# Reading an Antibody Interface on a Molybdenum-Pterin Binding Domain

The most distinctive feature of this site is a strand glutamate on the target that both chains of the antibody grip at once. The target is a molybdenum-pterin binding domain-containing protein from Campylobacterales, and the sequence shown may be one domain of it. The binder is an antibody Fv, a heavy and a light variable domain. Every structure and every outcome below is a model's prediction; nothing here has been measured.

Target sequence: MNKLEAKVLKIKSKESLNLVSFSFNSKTLSMISLDLNEEIKEQKKVLLSVKPTNITLAKNFEGFLSSSNRLLGKIANIEIGELLSSVTCDVDGTFIEAIITTNSLEQMNLALEEEIILLFKASDLAILEVLND

Starting design: VH: DVQLQESGPSLVKPSQTLSLTCSVTGDSIEDDKWSWIRKFPGNRLEYMGYVAFFNDTSYNPSLKSRISITRDTSKNQYYLDLNSVTTEDTATYYCANESYGYWGQGTLVTVSA VL: DIVLTQSPATLSVTPGNSVSLSCRASQSIGTALHWYQQKSHESPRLLIKYASFLESGIPSRFRGRGRGTRFRLSINSVETEDFGMYFCQQNHQLPRTFGGGTKLEIK

Computed backbone of the complex, before any changes:
């Protein structure tokens, strides 16, 4: 599970539906939630989570994507498995793991030190805990 | 707050199977890699293997014929089975999640007749 | 398998002095080298990930550097709580492997 330290920027709510934005390393992330703890308020520091299997990697891509969360990173490690491979990306000192098929890894011709775009949906981002102090 | 706790026998006879349980609290084991690592007398560490999402496994080739790592997500536990043990398998066994830097406290297993 | 060779095996230091520990990989692992500390009767503790990134809660006197096959862990002004074993670990190629360790002890 990837863990990202962030700060709540804005909360928009309609009944049980919440759209929350966060500041993460001077970038904005978005989360959709149906169950928002009442402790979650603007300016609270939080630990966010996103599953490695829910991260899409893109390079040399042009066009529009509906994925709300987009981070530019640099490939720090590739651990090749038989069917699944792990790609760890350095995003301004936060290391984010993506799990992709080994076939996709080969087709993309990924290499260490390469710039890469990490994509994930607002529905795939969650608050793991509130950080105090 | 994620915690890992090893449990199982502290003494196993040669040729038997060593079976350990790791109980995880504070997070689900479903979406991560969960490892077994052992420390021999003399402070040498050996990475034994992991079980991960979709029950994907990776084992140290030196153990591949003897090792099995499995999980039960409904109990939030994962397991080590090491077959045909010898006195050279005497070690402190740790469960660990390297993504979070969390380790259990370790359990000493002695293989002795 | 990737072999990690740590040197020296034992390092004696007076508290307040600085030290540097070496880890050498048998082949390039990029920056996929991690440092652990283990004190007597404790579990290993992650200090530094990806060669140079300090784990949350680790004192800033610890510093890692390196790339490829040569890596170092430095401790500025060693404190009495720093004595124990230090291990490097790589996760670039399966199976993941550890170095043999450096024992840091009081002089």
């Amino acid at each position: 599970m990837n863990k990202l330290e962030a700060k709540v920027l804005k909360i928009k709510s309609k009944e049980s539906l919440n759209l929350v934005s966060f500041s993460f390393n001077s970038k904005t992330l978005s989360m959709i939630s149906l169950d928002l703890n009442e402790e979650i308020k603007e300016q609270k520091k939080v630990l966010l989570s996103v599953k490695p299997t829910n991260i899409t990697l893109a390079k040399n891509f042009e066009g529009f994507l509906s994925s709300s969360n987009r981070l530019l990173g640099k490939i720090a490690n590739i651990e090749i498995g038989e069917l699944l491979s792990s790609v760890t990306c350095d995003v301004d000192g936060t290391f984010i793991e993506a799990i992709i098929t080994t076939n996709s890894l080969e087709q993309m011709n990924l290499a260490l030190e390469e710039e890469i775009i990490l994509l994930f949906k607002a529905s795939d981002l969650a608050i793991l805990e509130v950080l105090n102090d | 707050d994620v915690q890992l706790q090893e449990s199982g026998p502290s003494l196993v006879k040669p040729s038997q199977t060593l079976s350990l349980t790791c109980s995880v609290t504070g997070d689900s084991i479903e979406d991560d890699k969960w490892s077994w690592i052992r420390k021999f007398p003399g402070n040498r560490l050996e990475y034994m293997g992991y079980v991960a999402f979709f029950n994907d496994t990776s084992y140290n080739p030196s153990l591949k014929s003897r090792i099995s790592i499995t999980r039960d997500t409904s109990k939030n536990q994962y397991y080590l089975d090491l077959n045909s043990v010898t006195t050279e398998d005497t070690a402190t066994y740790y469960c660990a999640n390297e993504s979070y830097g969390y380790w259990g406290q370790g359990t000493l297993v002695t293989v002795s007749a | 398998d990737i072999v990690l060779t740590q040197s020296p095996a034992t390092l004696s230091v007076t508290p307040g002095n600085s030290v540097s520990l070496s880890c050498r990989a048998s082949q390039s692992i990029g920056t996929a080298l991690h440092w652990y500390q283990q004190k007597s009767h404790e579990s290993p503790r992650l200090l530094i990930k990806y060669a140079s990134f300090l784990e949350s809660g680790i004192p800033s006197r610890f510093r890692g550097r390196g790339r490829g096959t040569r890596f170092r862990l430095s401790i500025n002004s060693v404190e009495t709580e720093d004595f124990g074993m230090y291990f490097c670990q790589q996760n670039h190629q399966l199976p993941r492997t550890f170095g043999g360790g450096t024992k840091l002890e009081i002089k």

Numbering runs sequentially along each chain. Binder residues carry the prefix H: or L:, and target residues carry none. The shared glutamate is Glu79, held in the starting model by salt bridges from H:Lys33 and L:Arg96. Around it lie more acids (Glu97, Glu113), greasy side chains (Leu84, Phe95, Ile99) and the chain start at Met1. Each design below is compared with the working design, the best so far.

## 1. Heavy-chain position 56

How would you classify the predicted effect of H:D56Q, in CDR-H2, on binding to the target: increased, decreased or unchanged?

Decreased, by prediction, so the starting design remains the working design. H:Asp56 only grazes the target's Leu84, whereas H:Gln56 rests against it more fully. The substitution also removes a negative charge. On contacts alone this looks like a small gain, so the contacts do not explain the poorer result.

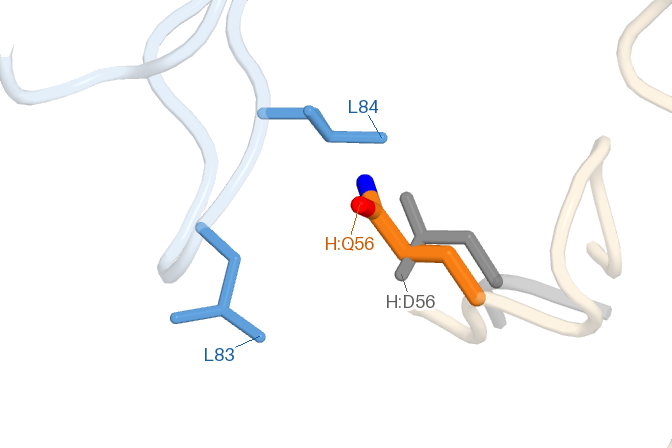
Close-up of H:D56Q, with the target's Leu83 and Leu84. These views use one predicted model apiece and draw its polar contacts as dashes; the text follows the consensus of the predictions, so the two can differ.

## 2. Heavy-chain position 52 and light-chain position 30

What is the predicted binding outcome of H:A52M, in CDR-H2, made together with L:G30Y, in CDR-L1?

An improvement, by prediction, and the pair becomes the working design. H:Ala52 has no lasting contact, while H:Met52 lies against Leu84. L:Gly30 hardly meets Leu112, while L:Tyr30 covers Leu112 and Glu113. Elsewhere, H:Asp27 gains a salt bridge with Lys3 and H:Lys33 a hydrogen bond to Ser86. In exchange, H:Asp32 loses its hydrogen bond to the backbone of Met1, L:Ala32 its contact with Asn77, and L:Tyr50 its hydrogen bond to Thr88. A fair inference is that larger side chains fill space the small ones left open, but the two substitutions are not separated.

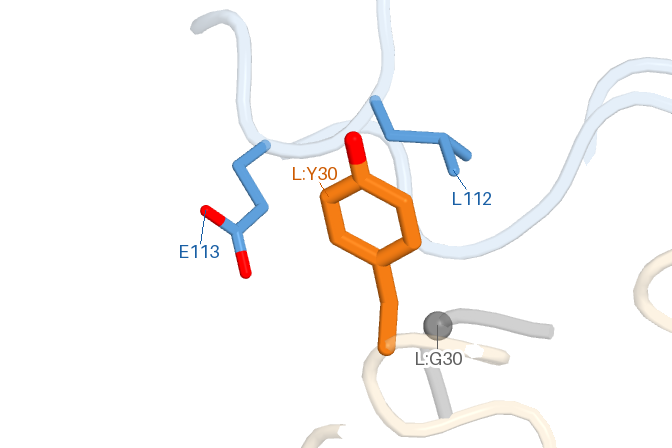
Close-up of L:G30Y, with the target's Leu112 and Glu113.

## 3. Heavy-chain positions 50 and 102

Do H:Y50H, in CDR-H2, and H:Y102N, in CDR-H3, together cost anything in predicted binding?

No cost; predicted binding holds, and the working design stays as it is. Position 50 has only a marginal contact with Glu79, as tyrosine or as histidine. Position 102 has no lasting contact with either side chain. The salt bridge between H:Asp27 and Lys3 disappears, yet the prediction hardly moves. The likely reading is that neither original side chain contributes much in this design.

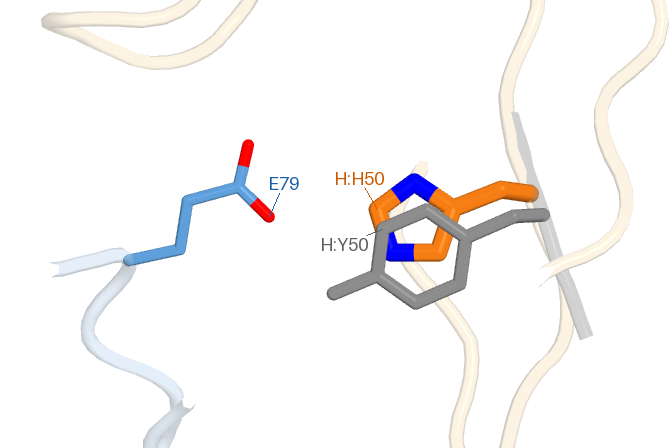
Close-up of H:Y50H, with the target's Glu79.

## 4. Light-chain position 91, threonine

Is the L:N91T variant, changed in CDR-L3, a poorer predicted binder of the target than the working design?

No, it is predicted to be an equivalent binder, and the working design is kept. L:Asn91 holds Asn77 through its own backbone, and L:Thr91 does the same. H:Asp32 also regains a hydrogen bond to the backbone of Met1, with no visible benefit. Because the contact at position 91 comes from the main chain, the side chain can plausibly change without much effect.

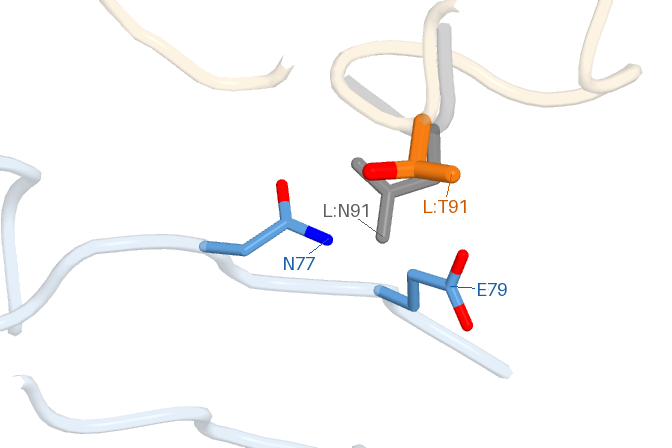
Close-up of L:N91T, with the target's Asn77 and Glu79.

## 5. Light-chain position 91, serine

How would you classify the predicted effect of L:N91S, at the same CDR-L3 position: increased, decreased or unchanged?

Unchanged, by prediction, so the working design still stands. L:Ser91 keeps the backbone hydrogen bond to Asn77 and adds a second one to the same residue. Serine is small and polar, which suits a polar partner, but the extra bond earns no predicted gain. Like threonine, it suggests that the backbone contact matters more here than the side chain's identity.

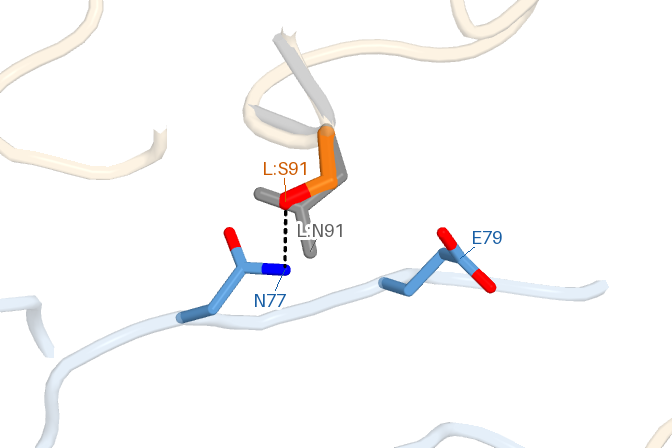
Close-up of L:N91S, with the target's Asn77 and Glu79.

## 6. Heavy-chain position 32

What is the predicted binding outcome of H:D32P, in CDR-H1?

A reduction, by prediction, and the working design is retained. Position 32 itself makes only a slight contact with Met1 before and after. The changes appear around it: H:Asp31 loses its backbone-to-backbone hydrogen bond with Met1, and H:Phe53 leaves Pro52. There are gains too, with H:Met52 reaching Ile99, H:Phe53 reaching Leu84 and H:Tyr100 bonding to Glu97. Proline is rigid, so it may disturb the neighbouring hold on Met1; that remains an inference.

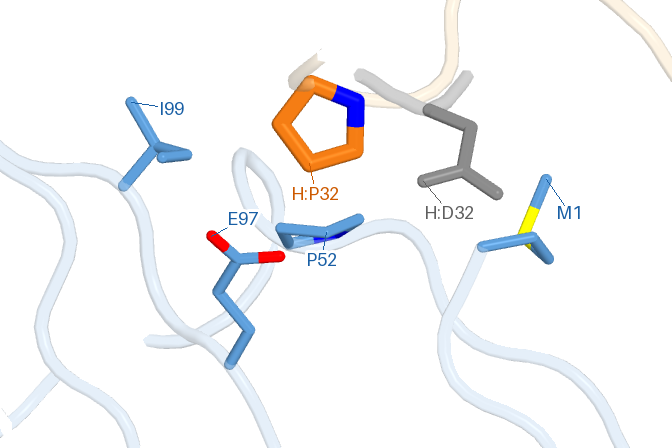
Close-up of H:D32P, with the target's Met1, Pro52, Glu97 and Ile99.

## 7. Heavy-chain position 56 again, with light-chain position 49

Does combining H:D56Q, in CDR-H2, with L:K49R, in the light-chain framework, cost anything in predicted binding?

No, it gains predicted binding, and the pair is carried forward. H:Asp56 hardly touches Leu84; H:Gln56 lies against it and its side chain hydrogen-bonds to the backbone of Leu83 and Leu84. L:Arg49 keeps the contact with Phe95 that L:Lys49 had, and the positive charge too. H:Met52 now also reaches Ile99. A polar, uncharged glutamine plausibly suits exposed backbone groups, yet H:D56Q alone was predicted to weaken the starting design. The different background, the partner substitution or both may matter, and this design cannot say which.

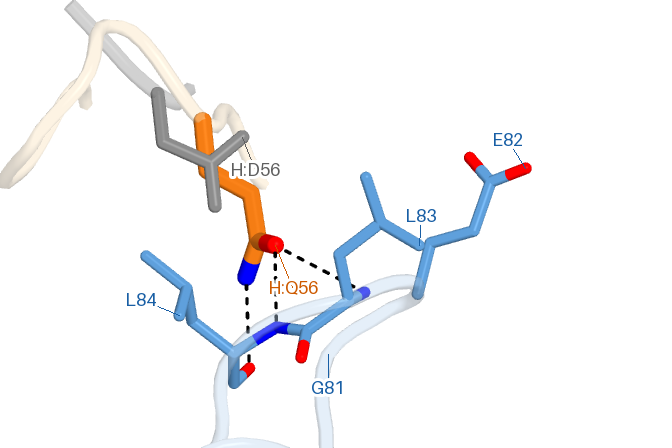
Close-up of H:D56Q, with the target's Gly81, Glu82, Leu83 and Leu84.

## 8. Light-chain position 53

Is the L:F53Y variant, changed in CDR-L2, a poorer predicted binder than the working design?

No, it is predicted to be an equivalent binder, and the working design is unchanged. L:Phe53 sits against Gly93 and Phe95. L:Tyr53 keeps both contacts and adds a hydrogen bond to Asp90. The aromatic ring is common to both, which may be why the result holds; the new polar contact brings no predicted advantage.

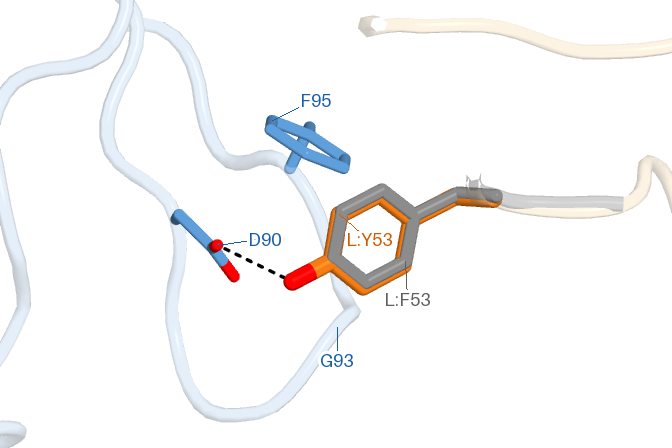
Close-up of L:F53Y, with the target's Asp90, Gly93 and Phe95.

## 9. Heavy-chain position 53

How would you classify the predicted effect of H:F53Q, in CDR-H2: increased, decreased or unchanged?

Increased, by prediction, and the substitution joins the working design. H:Phe53 touches Pro52, Thr53 and Ile99; H:Gln53 keeps Thr53 and Ile99 but gives up Pro52. H:Lys33 also loses its salt bridge with Glu79, though it keeps the one with Glu97. The contact list therefore shrinks while the prediction improves, and it does not explain the gain. At most, it suggests that an aromatic ring is not required here.

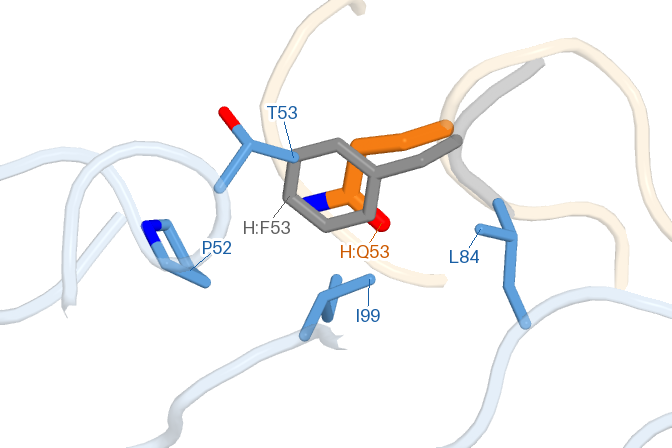
Close-up of H:F53Q, with the target's Pro52, Thr53, Leu84 and Ile99.

## 10. Light-chain position 96

What is the predicted binding outcome of L:R96P, in CDR-L3?

A reduction, by prediction, so the working design remains. L:Arg96 forms a salt bridge with Glu79, and L:Pro96 has no lasting contact in its place. H:Ser99 also loses its hydrogen bond to the backbone of Met1, and H:Asp32 comes near Glu97, placing two negative charges close together. The simplest inference is that uncharged proline leaves Glu79 without its positive partner.

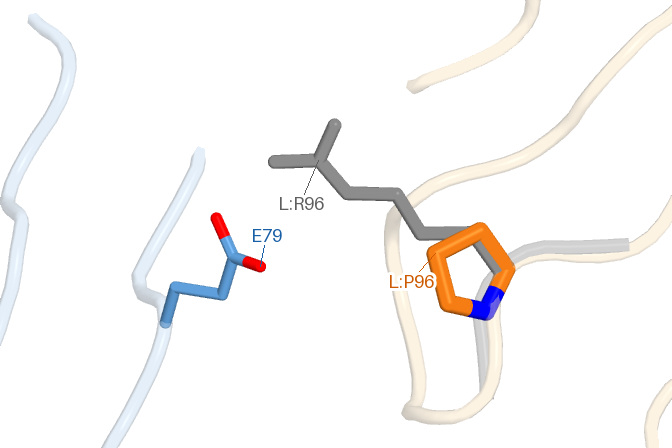
Close-up of L:R96P, with the target's Glu79.

## 11. Light-chain positions 50 and 91

Do L:Y50I, in CDR-L2, and L:N91P, in CDR-L3, together cost anything in predicted binding?

Yes, predicted binding is lost, and the working design is kept. L:Tyr50 spans Ala76, Asn77, Thr88 and Phe95, while L:Ile50 retains only Phe95. L:Pro91 still makes the backbone hydrogen bond to Asn77. L:Ala32 and L:His92 gain contacts with Asn77, but H:Ser99 loses its bond to Met1, L:Tyr30 leaves Glu113, and H:Asp32 sits near the like-charged Glu97. Isoleucine's smaller reach may contribute, though the pair does not isolate it.

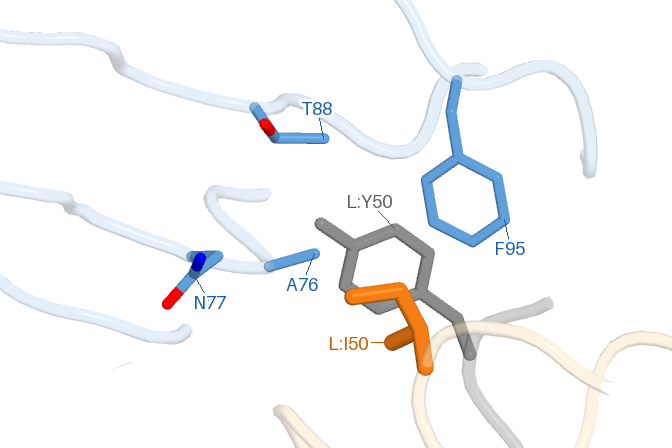
Close-up of L:Y50I, with the target's Ala76, Asn77, Thr88 and Phe95.

## 12. Light-chain position 50 alone

Is the L:Y50T variant, changed in CDR-L2, a poorer predicted binder than the working design?

Yes, it is predicted to be a poorer binder, and the working design holds its place. L:Thr50 keeps Phe95 but loses Ala76, Asn77 and Thr88, the same losses seen with isoleucine. Here nothing else is substituted, so the drop belongs to this position. Threonine is probably too small to cover the patch that tyrosine spans.

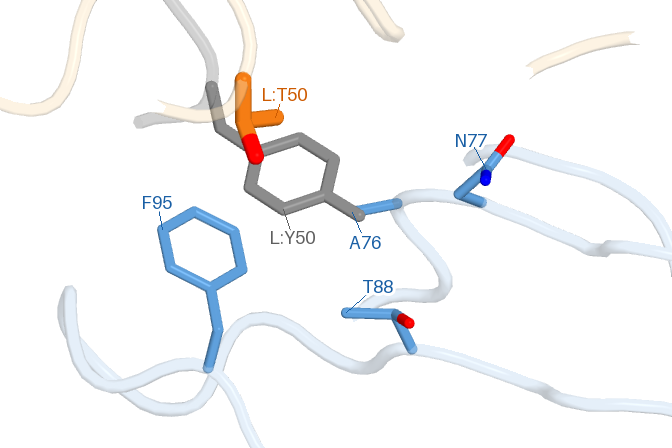
Close-up of L:Y50T, with the target's Ala76, Asn77, Thr88 and Phe95.

## 13. Heavy-chain positions 33 and 56

How would you classify the predicted effect of H:K33Q, in CDR-H1, with H:Q56H, in CDR-H2: increased, decreased or unchanged?

Decreased, by a large predicted margin, and the working design stays. H:Lys33 bonds to Ser86 and forms a salt bridge with Glu97; H:Gln56 holds the backbone of Leu83 and Leu84 and rests against Leu84. For the variant, the model offers no placement reliable enough to read new contacts from. Glutamine cannot supply lysine's charge opposite Glu97, which may account for part of the loss, but the two substitutions are not separated.

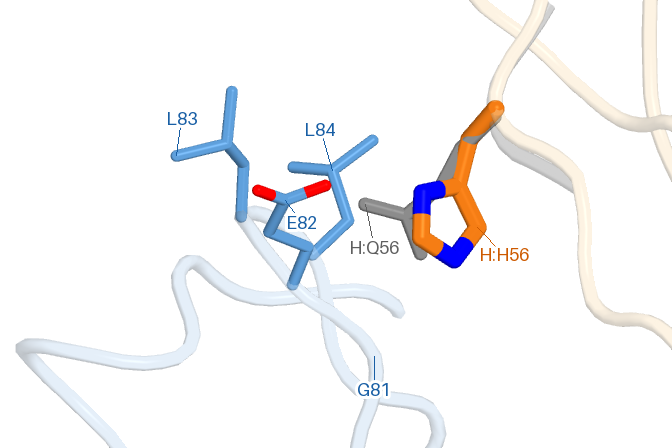
Close-up of H:Q56H, laid onto the earlier design's pose, with the target's Gly81, Glu82, Leu83 and Leu84.

## 14. Heavy-chain positions 50 and 99

What is the predicted binding outcome of H:Y50R, in CDR-H2, made together with H:S99L, in CDR-H3?

A large reduction, by prediction, leaving the working design in place. H:Arg50 replaces tyrosine's hydrogen bond to Glu79 with a salt bridge, which looks favorable. H:Leu99, however, barely meets Met1, whose backbone H:Ser99 had bonded. H:Met52 loses both Leu84 and Ile99, and H:Lys33 loses Ser86. New contacts from H:Phe54 to Thr53, and from H:Tyr100 to the backbone of Met1 and Lys3, do not make up for this. Leucine's nonpolar side chain cannot replace serine's hydrogen bond, but the blame cannot be divided between the two substitutions.

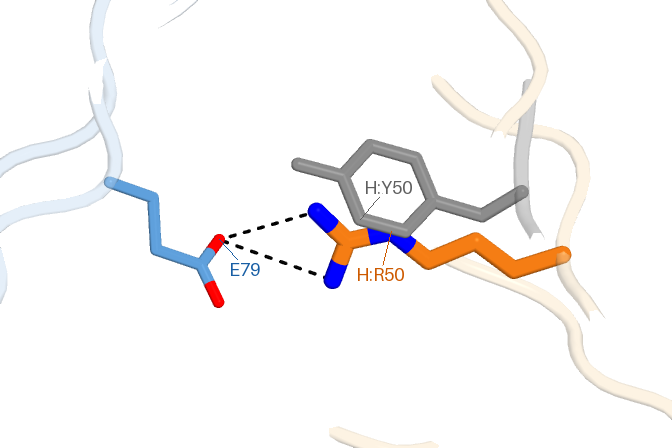
Close-up of H:Y50R, with the target's Glu79.

## The resulting design

The best design overall is the one reached with H:F53Q. It carries H:A52M, H:F53Q, H:D56Q, L:G30Y and L:K49R, and is predicted to bind far better than the start.

Final design: VH: DVQLQESGPSLVKPSQTLSLTCSVTGDSIEDDKWSWIRKFPGNRLEYMGYVMQFNQTSYNPSLKSRISITRDTSKNQYYLDLNSVTTEDTATYYCANESYGYWGQGTLVTVSA VL: DIVLTQSPATLSVTPGNSVSLSCRASQSIYTALHWYQQKSHESPRLLIRYASFLESGIPSRFRGRGRGTRFRLSINSVETEDFGMYFCQQNHQLPRTFGGGTKLEIK

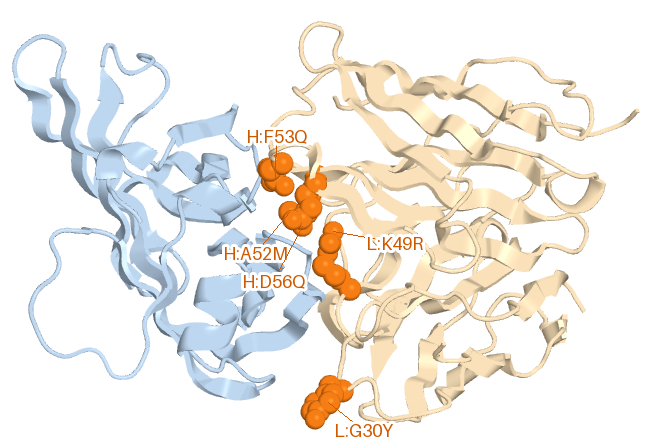
The whole final complex, with the target pale blue, the binder pale orange, and the side chains that differ from the start as orange spheres.

## What this target wants from a binder

The predictions favor positive charge facing the target's acids. L:Arg96 answers Glu79, and losing it alone is costly; H:Lys33 answers Glu97, though its replacement was tested only alongside another change. They also favor a broad aromatic at L:50, where threonine alone fails and isoleucine fails in a pair, and an aromatic at L:53, where phenylalanine and tyrosine do equally well. Larger side chains at H:52 and L:30 look helpful as a pair, covering Leu84 and Leu112.

Glutamine is favored at H:53. At H:56 its value depends on context: it weakens the starting design but belongs to a later, improved pair. L:91 tolerates threonine and serine while its backbone holds Asn77. The predictions advise against proline at H:32 and L:96. They also urge caution over combining arginine at H:50 with leucine at H:99: a new salt bridge does not guarantee a better binder if other contacts fall away.